# A nanobody against a YgiT-type zinc finger

The starting design is a nanobody that sits against a YgiT-type zinc finger from *Thermodesulfatator indicus*, using all three CDRs and its own N-terminus. The structures are computed, and every outcome is a change in binding that has been predicted rather than measured.

Target: MKLTCPLCGGQMSERKIDYEFRKKDKYIVVKNVPAFVCVECGEQYFEPEVVEKILNSDIEKEGRRVTCLEEVEVNYAAL

Starting nanobody: QVQLVESGGGLVQSGDSLRLSCTASGRILYFFDVGWYRQAPGKRRELVADISMLGKTNYADSVKGRFTISRDNTKDTVYLQMNSLKPEDTAVYYCNADQPLQGRDYWGKGTQVTVSS

The predicted pose of the binder on its target:
């Protein structure tokens, strides 16, 4: 199926991307997620089945803990 | 730019039915969860009903049993069938399209529904 970008009307390319989000006390990266990416504006779109898989999967059971890059926290008021 | 156009609003009598349509251009609603919201004068915008990309529906308690949300991706349209309308349903109704994993949403300009007693 050939799809055009909903935002800008540009051509879309099928790619694998990393999707990252926070869930409560964890930082989660789902690697190699199939996506449509607009070649003009860069906007990313996921098909319904991909969204369902990410939202409904037991990511903690299927994933592994990895060493992350350094995390630094600073309160805006201290700047 | 994502453009959502609501239609089907109007002035009706208590007990009447209306069907609202939310149409996008470019066959885009395939990638979106879609919801109907409403805002009456002096009140906050509230969720009325939503339908996921996979067709799962959710309704506010105040409209359960009276309103039905549906989607037709071949027409790039989401419908809100509103039956047994009450004066309390009077509001501007807005369509919202949400990208589930992207944290972005888009709003239409709204369509007025007025229910006289």

Numbering runs sequentially along each chain and follows no antibody scheme. In CDR1, Ile28 and Phe32 rest on target Pro6, Phe31 lies in a largely hydrophobic patch, and Tyr30 hydrogen-bonds to target Glu47. In CDR2, Met53 and Leu54 cover the target helix around Pro48. CDR3 follows the target strand from Glu43 to Tyr45 and sets Leu101 between target Tyr19 and the helix.

Each step mutates the template, the best design so far, and is judged against it.

## Step 1: Leu101 to Ser

Changing Leu101 to Ser in CDR3 gives a poorer predicted binder. The leucine packs against target Tyr19, Phe46, Val51, Ile54 and Leu55, and its backbone hydrogen-bonds to Tyr19. The variant has no reliable pose, but a small, polar serine probably leaves this hydrophobic surface uncovered.

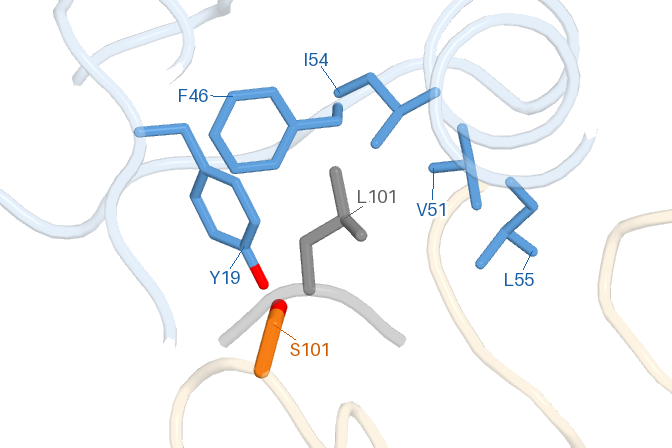
Leu101 to Ser beside target Tyr19, Phe46 and Val51, with the old side chain gray, the new one orange and target residues blue. Dashes in these pictures mark polar contacts in a single prediction; the discussion ignores those that don't recur across predictions.

## Step 2: Gln102 to Leu

Next door, Gln102 to Leu is predicted to be neutral. A hydrogen bond to the backbone of target Gln44 gives way to packing on target Phe46, while Tyr30 and Phe31 pick up target Leu3 and Pro6 respectively. Gains and losses seem to cancel, and the template keeps its glutamine.

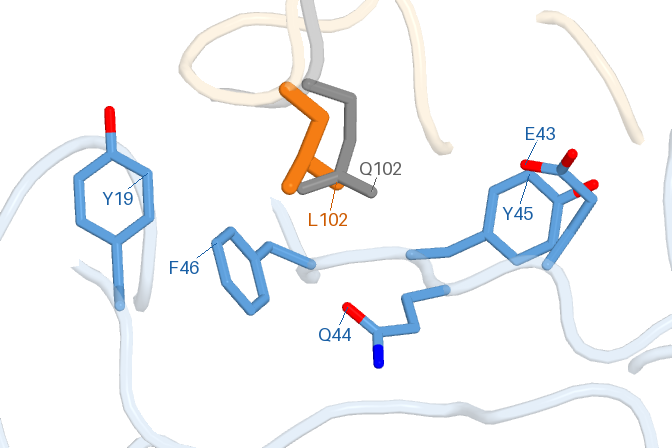
Gln102 to Leu near target Gln44 and Phe46.

## Step 3: Phe31 to Ile

With Phe31 changed to Ile in CDR1, the nanobody is a better predicted binder and becomes the template. The ring touched target Leu3, Met12, Phe36, Tyr45 and Phe46; isoleucine reaches only Tyr45 and Glu47.

The benefit may come from resettling elsewhere. Ile28 gains target Leu3, and Gln102 hydrogen-bonds to target Glu43. Gln99 leaves target Tyr45 and shifts its hydrogen bond from the Gln44 backbone to that of Phe46, while Met53 loses target Glu47.

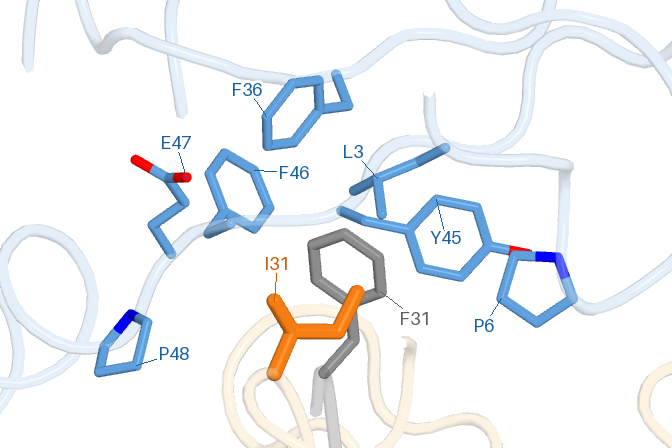
Phe31 to Ile among target Leu3, Phe36, Tyr45 and Glu47.

## Step 4: Tyr30 to Arg

Tyr30 to Arg, also in CDR1, is predicted to be deleterious. Tyrosine hydrogen-bonds to target Glu47 and packs on both it and Pro48. Arginine looks a natural partner for glutamate, yet the model cannot place this variant with confidence, so complementary charge appears insufficient in this template.

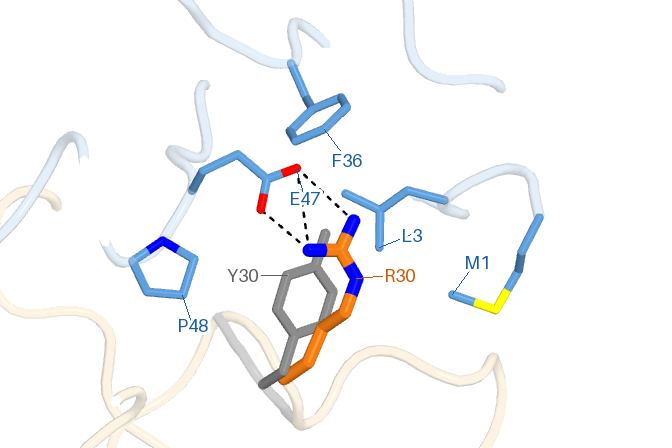
Tyr30 to Arg beside target Glu47 and Pro48.

## Step 5: Tyr30 to Met

Changing Tyr30 to Met makes a much poorer predicted binder, with no dependable pose. Methionine offers nonpolar bulk but cannot donate a side-chain hydrogen bond to target Glu47, which suggests that the position needs a polar tip.

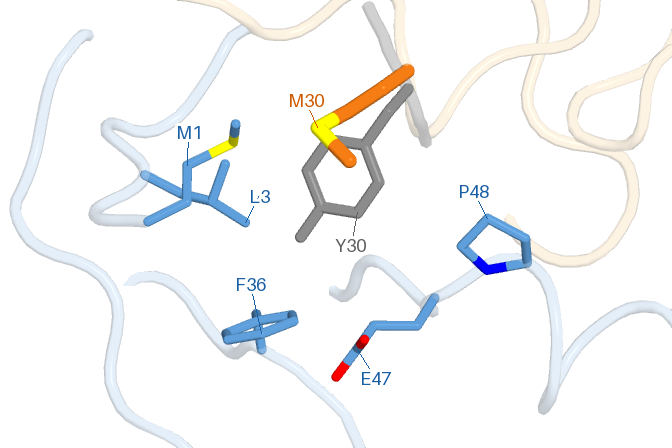
Tyr30 to Met near target Leu3, Glu47 and Pro48.

## Step 6: Tyr106 to Leu

At the end of CDR3, Tyr106 to Leu is predicted to be deleterious. In this template the tyrosine lies on target Pro6 and Leu7 and hydrogen-bonds to target Tyr45. The variant's placement is uncertain, but leucine lacks both the flat ring and the hydroxyl, and either could matter.

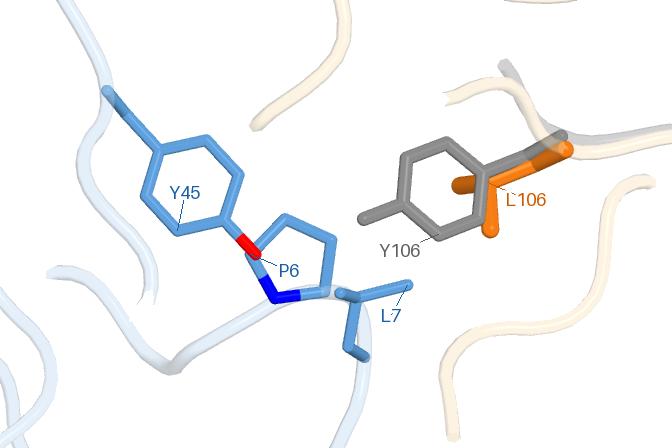
Tyr106 to Leu beside target Pro6, Leu7 and Tyr45.

## Step 7: Ile31 to Pro

The mutation of Ile31 to Pro is predicted to be strongly deleterious. Isoleucine packs on target Tyr45 and Glu47, whereas the proline variant yields no trustworthy complex. Proline restricts the backbone and removes its amide hydrogen, so it may distort CDR1.

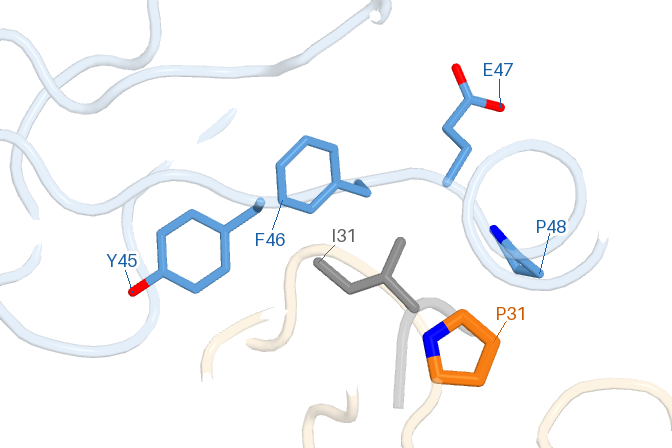
Ile31 to Pro next to target Tyr45 and Glu47.

## Step 8: Arg104 to Ser

Arg104 to Ser in CDR3 produces a poorer predicted binder. Arginine forms a salt bridge with target Glu43 and packs on target Leu7. No clear pose emerges for serine, which is uncharged and probably too short to do both jobs.

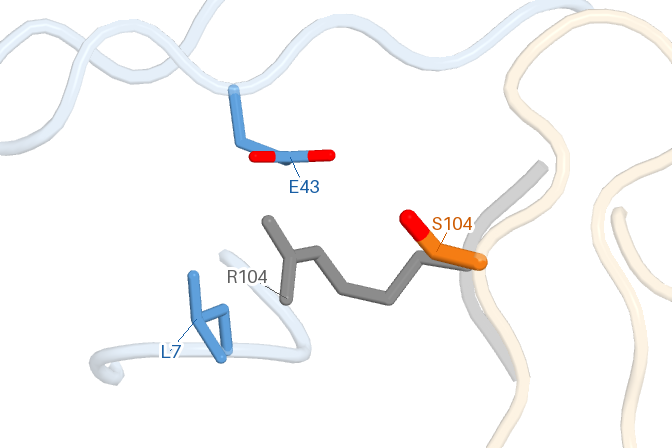
Arg104 to Ser near target Leu7 and Glu43.

## Step 9: Ile28 to Leu, Tyr30 to Val, Leu101 to Ser, Tyr106 to Phe

Together, Ile28 to Leu, Tyr30 to Val, Leu101 to Ser and Tyr106 to Phe give a far poorer predicted binder, whose pose is unresolved. They remove the hydroxyls that bond to target Glu47 and Tyr45, reshape the side chain on target Leu3 and Pro6, and shrink the one on the helix. Ser101 was unfavorable alone, but the blame cannot be apportioned here.

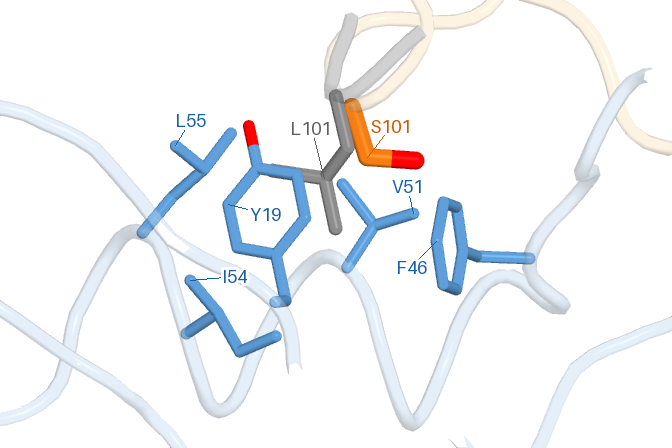
Leu101 to Ser near target Tyr19, Phe46 and Val51, with the variant laid onto the earlier design's pose.

## Step 10: Gly26 to Ala

In CDR1, Gly26 to Ala is predicted to be deleterious. The glycine only grazes target Leu3 and the variant has no reliable pose, so contacts do not explain the result. The loop may need a backbone conformation that glycine adopts most easily.

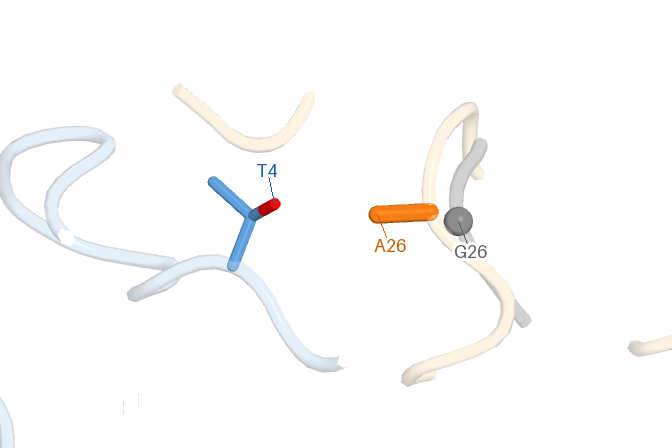
Gly26 to Ala near target Thr4.

## Step 11: Gly26 to Val

Gly26 to Val likewise makes a poorer predicted binder that cannot be placed confidently. With so little target contact to lose, this fits a need for flexibility or space at the start of CDR1.

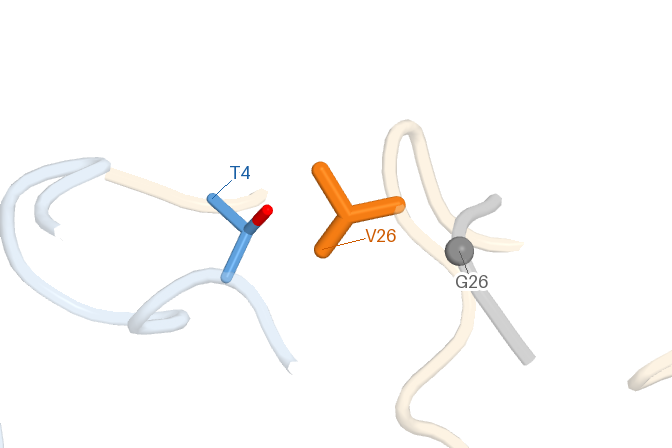
Gly26 to Val, shown with target Thr4.

## Step 12: Met53 to Lys, Leu54 to Asn, Pro100 to Leu, Arg104 to Val

Combining Met53 to Lys, Leu54 to Asn, Pro100 to Leu and Arg104 to Val is predicted to be highly deleterious. Between them, the first three original residues pack on the target helix at Pro48, Val51 and Glu52. The mutations make that cover more polar, free the CDR3 backbone and remove the charge facing target Glu43. No dependable pose results, and any of them could contribute.

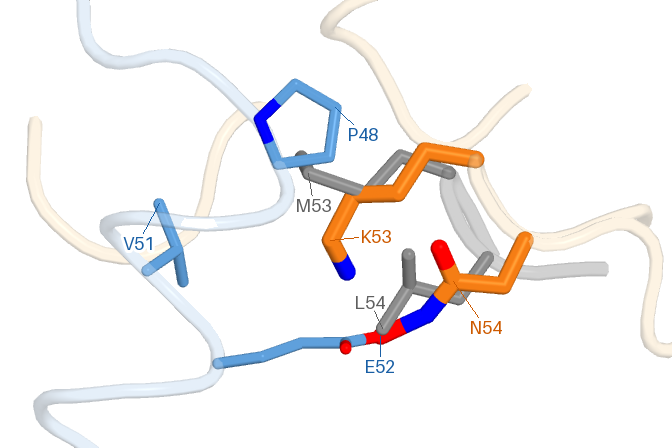
Met53 to Lys and Leu54 to Asn against target Pro48, Val51 and Glu52.

## Step 13: Tyr30 to Arg, Ile31 to Phe, Gln99 to Asn, Leu101 to Tyr

The variant carrying Tyr30 to Arg, Ile31 to Phe, Gln99 to Asn and Leu101 to Tyr is a better predicted binder and takes over as the template. Arg30 keeps the packing on target Glu47 and Pro48 and makes a salt bridge to Glu47. Phe31 regains target Leu3, Phe36 and Phe46. Asn99 bonds to the target backbone at Gln44 instead of Phe46. Tyr101 holds target Tyr19, Phe46 and Val51, but gives up Ile54, Leu55 and the backbone bond to Tyr19.

Nearby, Gln102 trades its bond to target Glu43 for packing on Glu43 and Gln44, and Arg104 also packs on Glu43. Ile28 and Pro100 lose target Leu3 and Val51 respectively. No single mutation can be credited. Arg30 was unfavorable alone and Phe31 reverses an earlier gain, so context evidently matters.

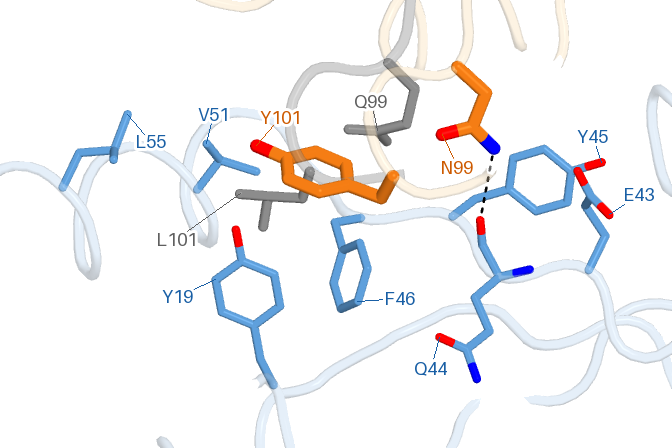
Leu101 to Tyr and Gln99 to Asn near target Tyr19, Gln44 and Phe46.

## Step 14: Arg27 to Leu, Arg30 to Leu, Leu54 to Gln, Arg104 to Lys

Arg27 to Leu, Arg30 to Leu, Leu54 to Gln and Arg104 to Lys jointly yield a much poorer predicted binder, with no settled pose. Arg27 only brushes target Leu3, but Leu30 cannot pair with target Glu47, Gln54 puts a polar group by target Pro48, and Lys104 alters the charged group facing target Glu43. Their separate costs are unknown.

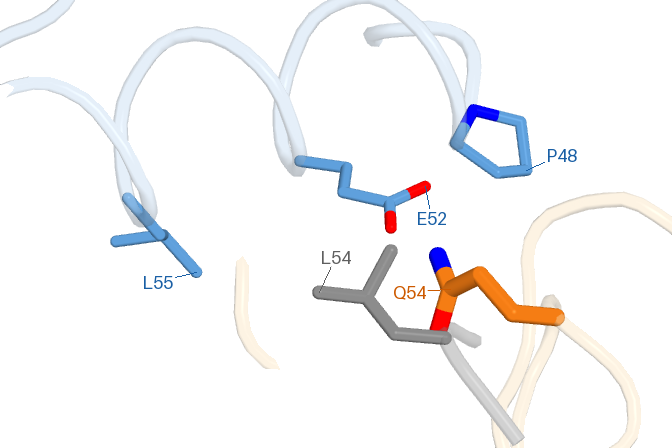
Leu54 to Gln beside target Pro48, Glu52 and Leu55.

## Step 15: Gln102 to Ser

Gln102 to Ser is predicted to be beneficial and is carried forward. Glutamine packed on target Glu43 and Gln44; serine hydrogen-bonds to Glu43. Asn99 now bonds to that glutamate too, Phe32 reaches target Tyr45, and Tyr101 leaves target Val51 while gaining a bond to the backbone of target Glu20. The smaller polar residue may let CDR3 sit more snugly along the strands.

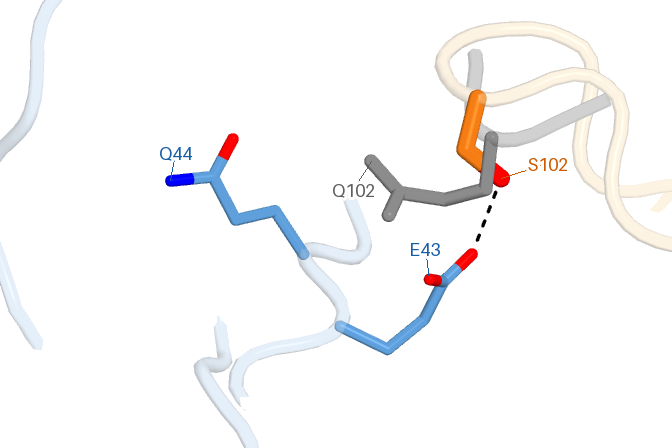
Gln102 to Ser beside target Glu43 and Gln44.

## Step 16: Arg104 to Thr

Mutating Arg104 to Thr gives a poorer predicted binder. Threonine still touches target Leu7, but the salt bridge to target Glu43 becomes a hydrogen bond. Tyr106 gains a bond to the target Leu7 backbone, and Tyr101 loses its bond to target Glu20. As with serine, a short neutral side chain seems an inadequate substitute for arginine.

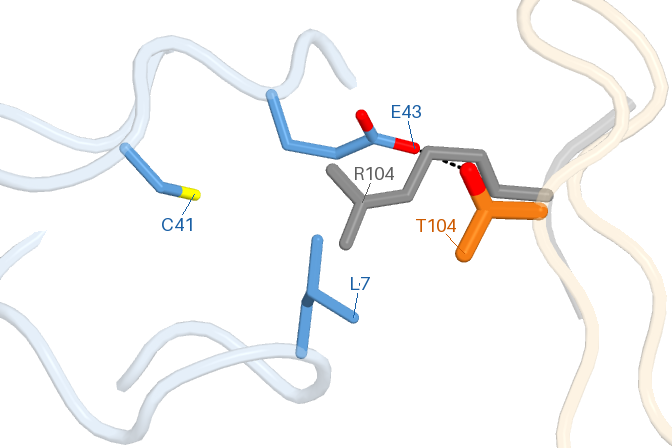
Arg104 to Thr near target Leu7, Cys41 and Glu43.

## Step 17: Asn99 to Arg

In CDR3, Asn99 to Arg is predicted to be strongly deleterious. Asparagine bonds to target Glu43 and the Gln44 backbone while packing on Tyr45. The arginine variant cannot be positioned reliably; despite its favorable charge, the side chain is probably too long for this spot.

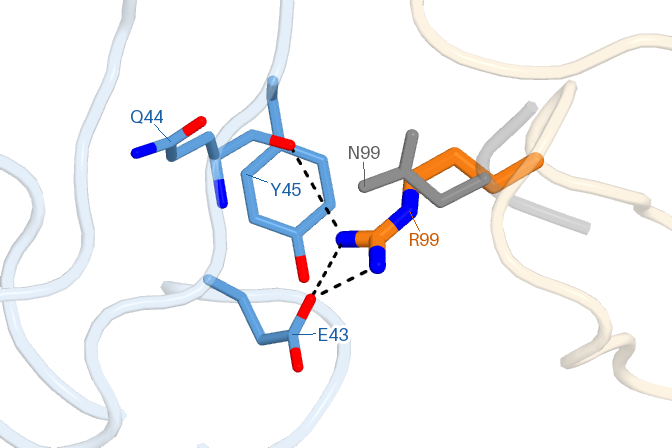
Asn99 to Arg against target Glu43, Gln44 and Tyr45.

## Step 18: Arg30 to Glu

With Arg30 changed to Glu, the design is a far poorer predicted binder. The model offers no firm pose, but the likely cause is repulsion: a carboxylate replaces the salt-bridge partner of target Glu47.

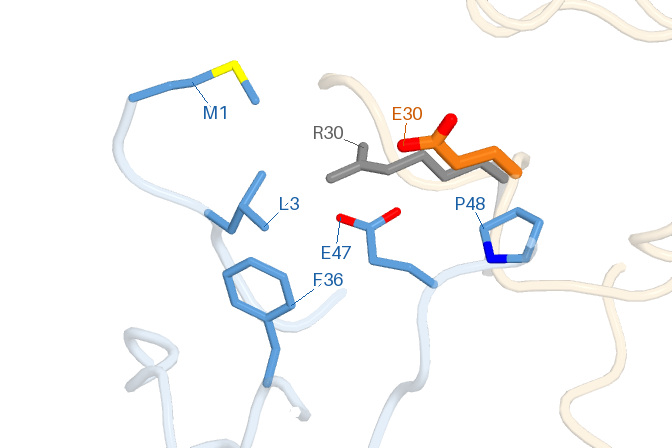
Arg30 to Glu near target Glu47 and Pro48, with the variant laid onto the earlier design's pose.

## Step 19: Tyr101 to Leu

Returning Tyr101 to Leu is predicted to be highly deleterious. Leucine keeps target Tyr19 and Phe46 and swaps Gln44 for Tyr45, but loses the bond to the Glu20 backbone. Nor does it recover the helix contacts it made at the start, so the remodelled loop appears to depend on tyrosine's reach and hydrogen bonding.

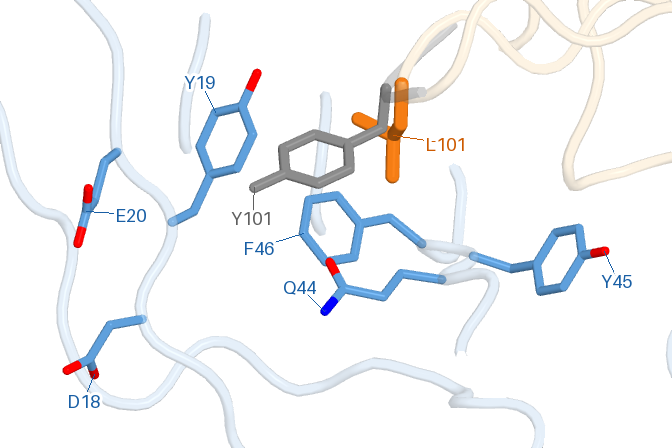
Tyr101 to Leu among target Tyr19, Glu20, Gln44 and Phe46.

## The resulting design

The best design comes from step 15. It is a far better predicted binder than the start, with a confidently modelled interface, and differs by Tyr30 to Arg, Gln99 to Asn, Leu101 to Tyr and Gln102 to Ser.

Its sequence: QVQLVESGGGLVQSGDSLRLSCTASGRILRFFDVGWYRQAPGKRRELVADISMLGKTNYADSVKGRFTISRDNTKDTVYLQMNSLKPEDTAVYYCNADNPYSGRDYWGKGTQVTVSS

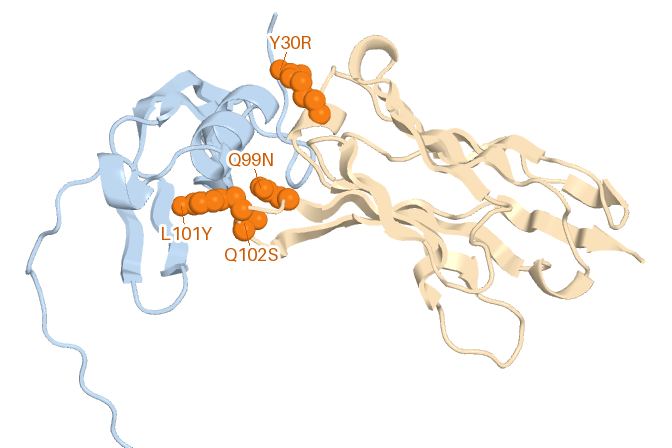
The whole final complex, with the target pale blue, the binder pale orange and side chains that differ from the start as orange spheres.

## What this target wants

The predictions favor polar partners for two target glutamates. Glu43 is best served by a long, positive Arg104 together with compact hydrogen bonders, Asn99 and Ser102. Glu47 favors a donor at binder position 30: tyrosine in the earlier setting, arginine alongside the mutations that accompanied it.

Around these, the modelled interface relies on aromatic and hydrophobic packing. Tyr101 covers target Tyr19 and Phe46 and bonds to the Glu20 backbone. Phe31 lies against target Leu3, Phe36 and Tyr45, although isoleucine did better in the starting context. Tyr106 covers target Pro6 and Leu7. Met53 and Leu54 sit on the target helix, but were changed only in combinations.

The predictions argue against replacing the binder's Gly26, and against methionine or glutamate at 30, proline at 31, arginine at 99, serine at 101, leucine at 106 and short neutral residues at 104. Preferences at 30, 31 and 101 appear to depend on the surrounding loops, so these positions are best judged together.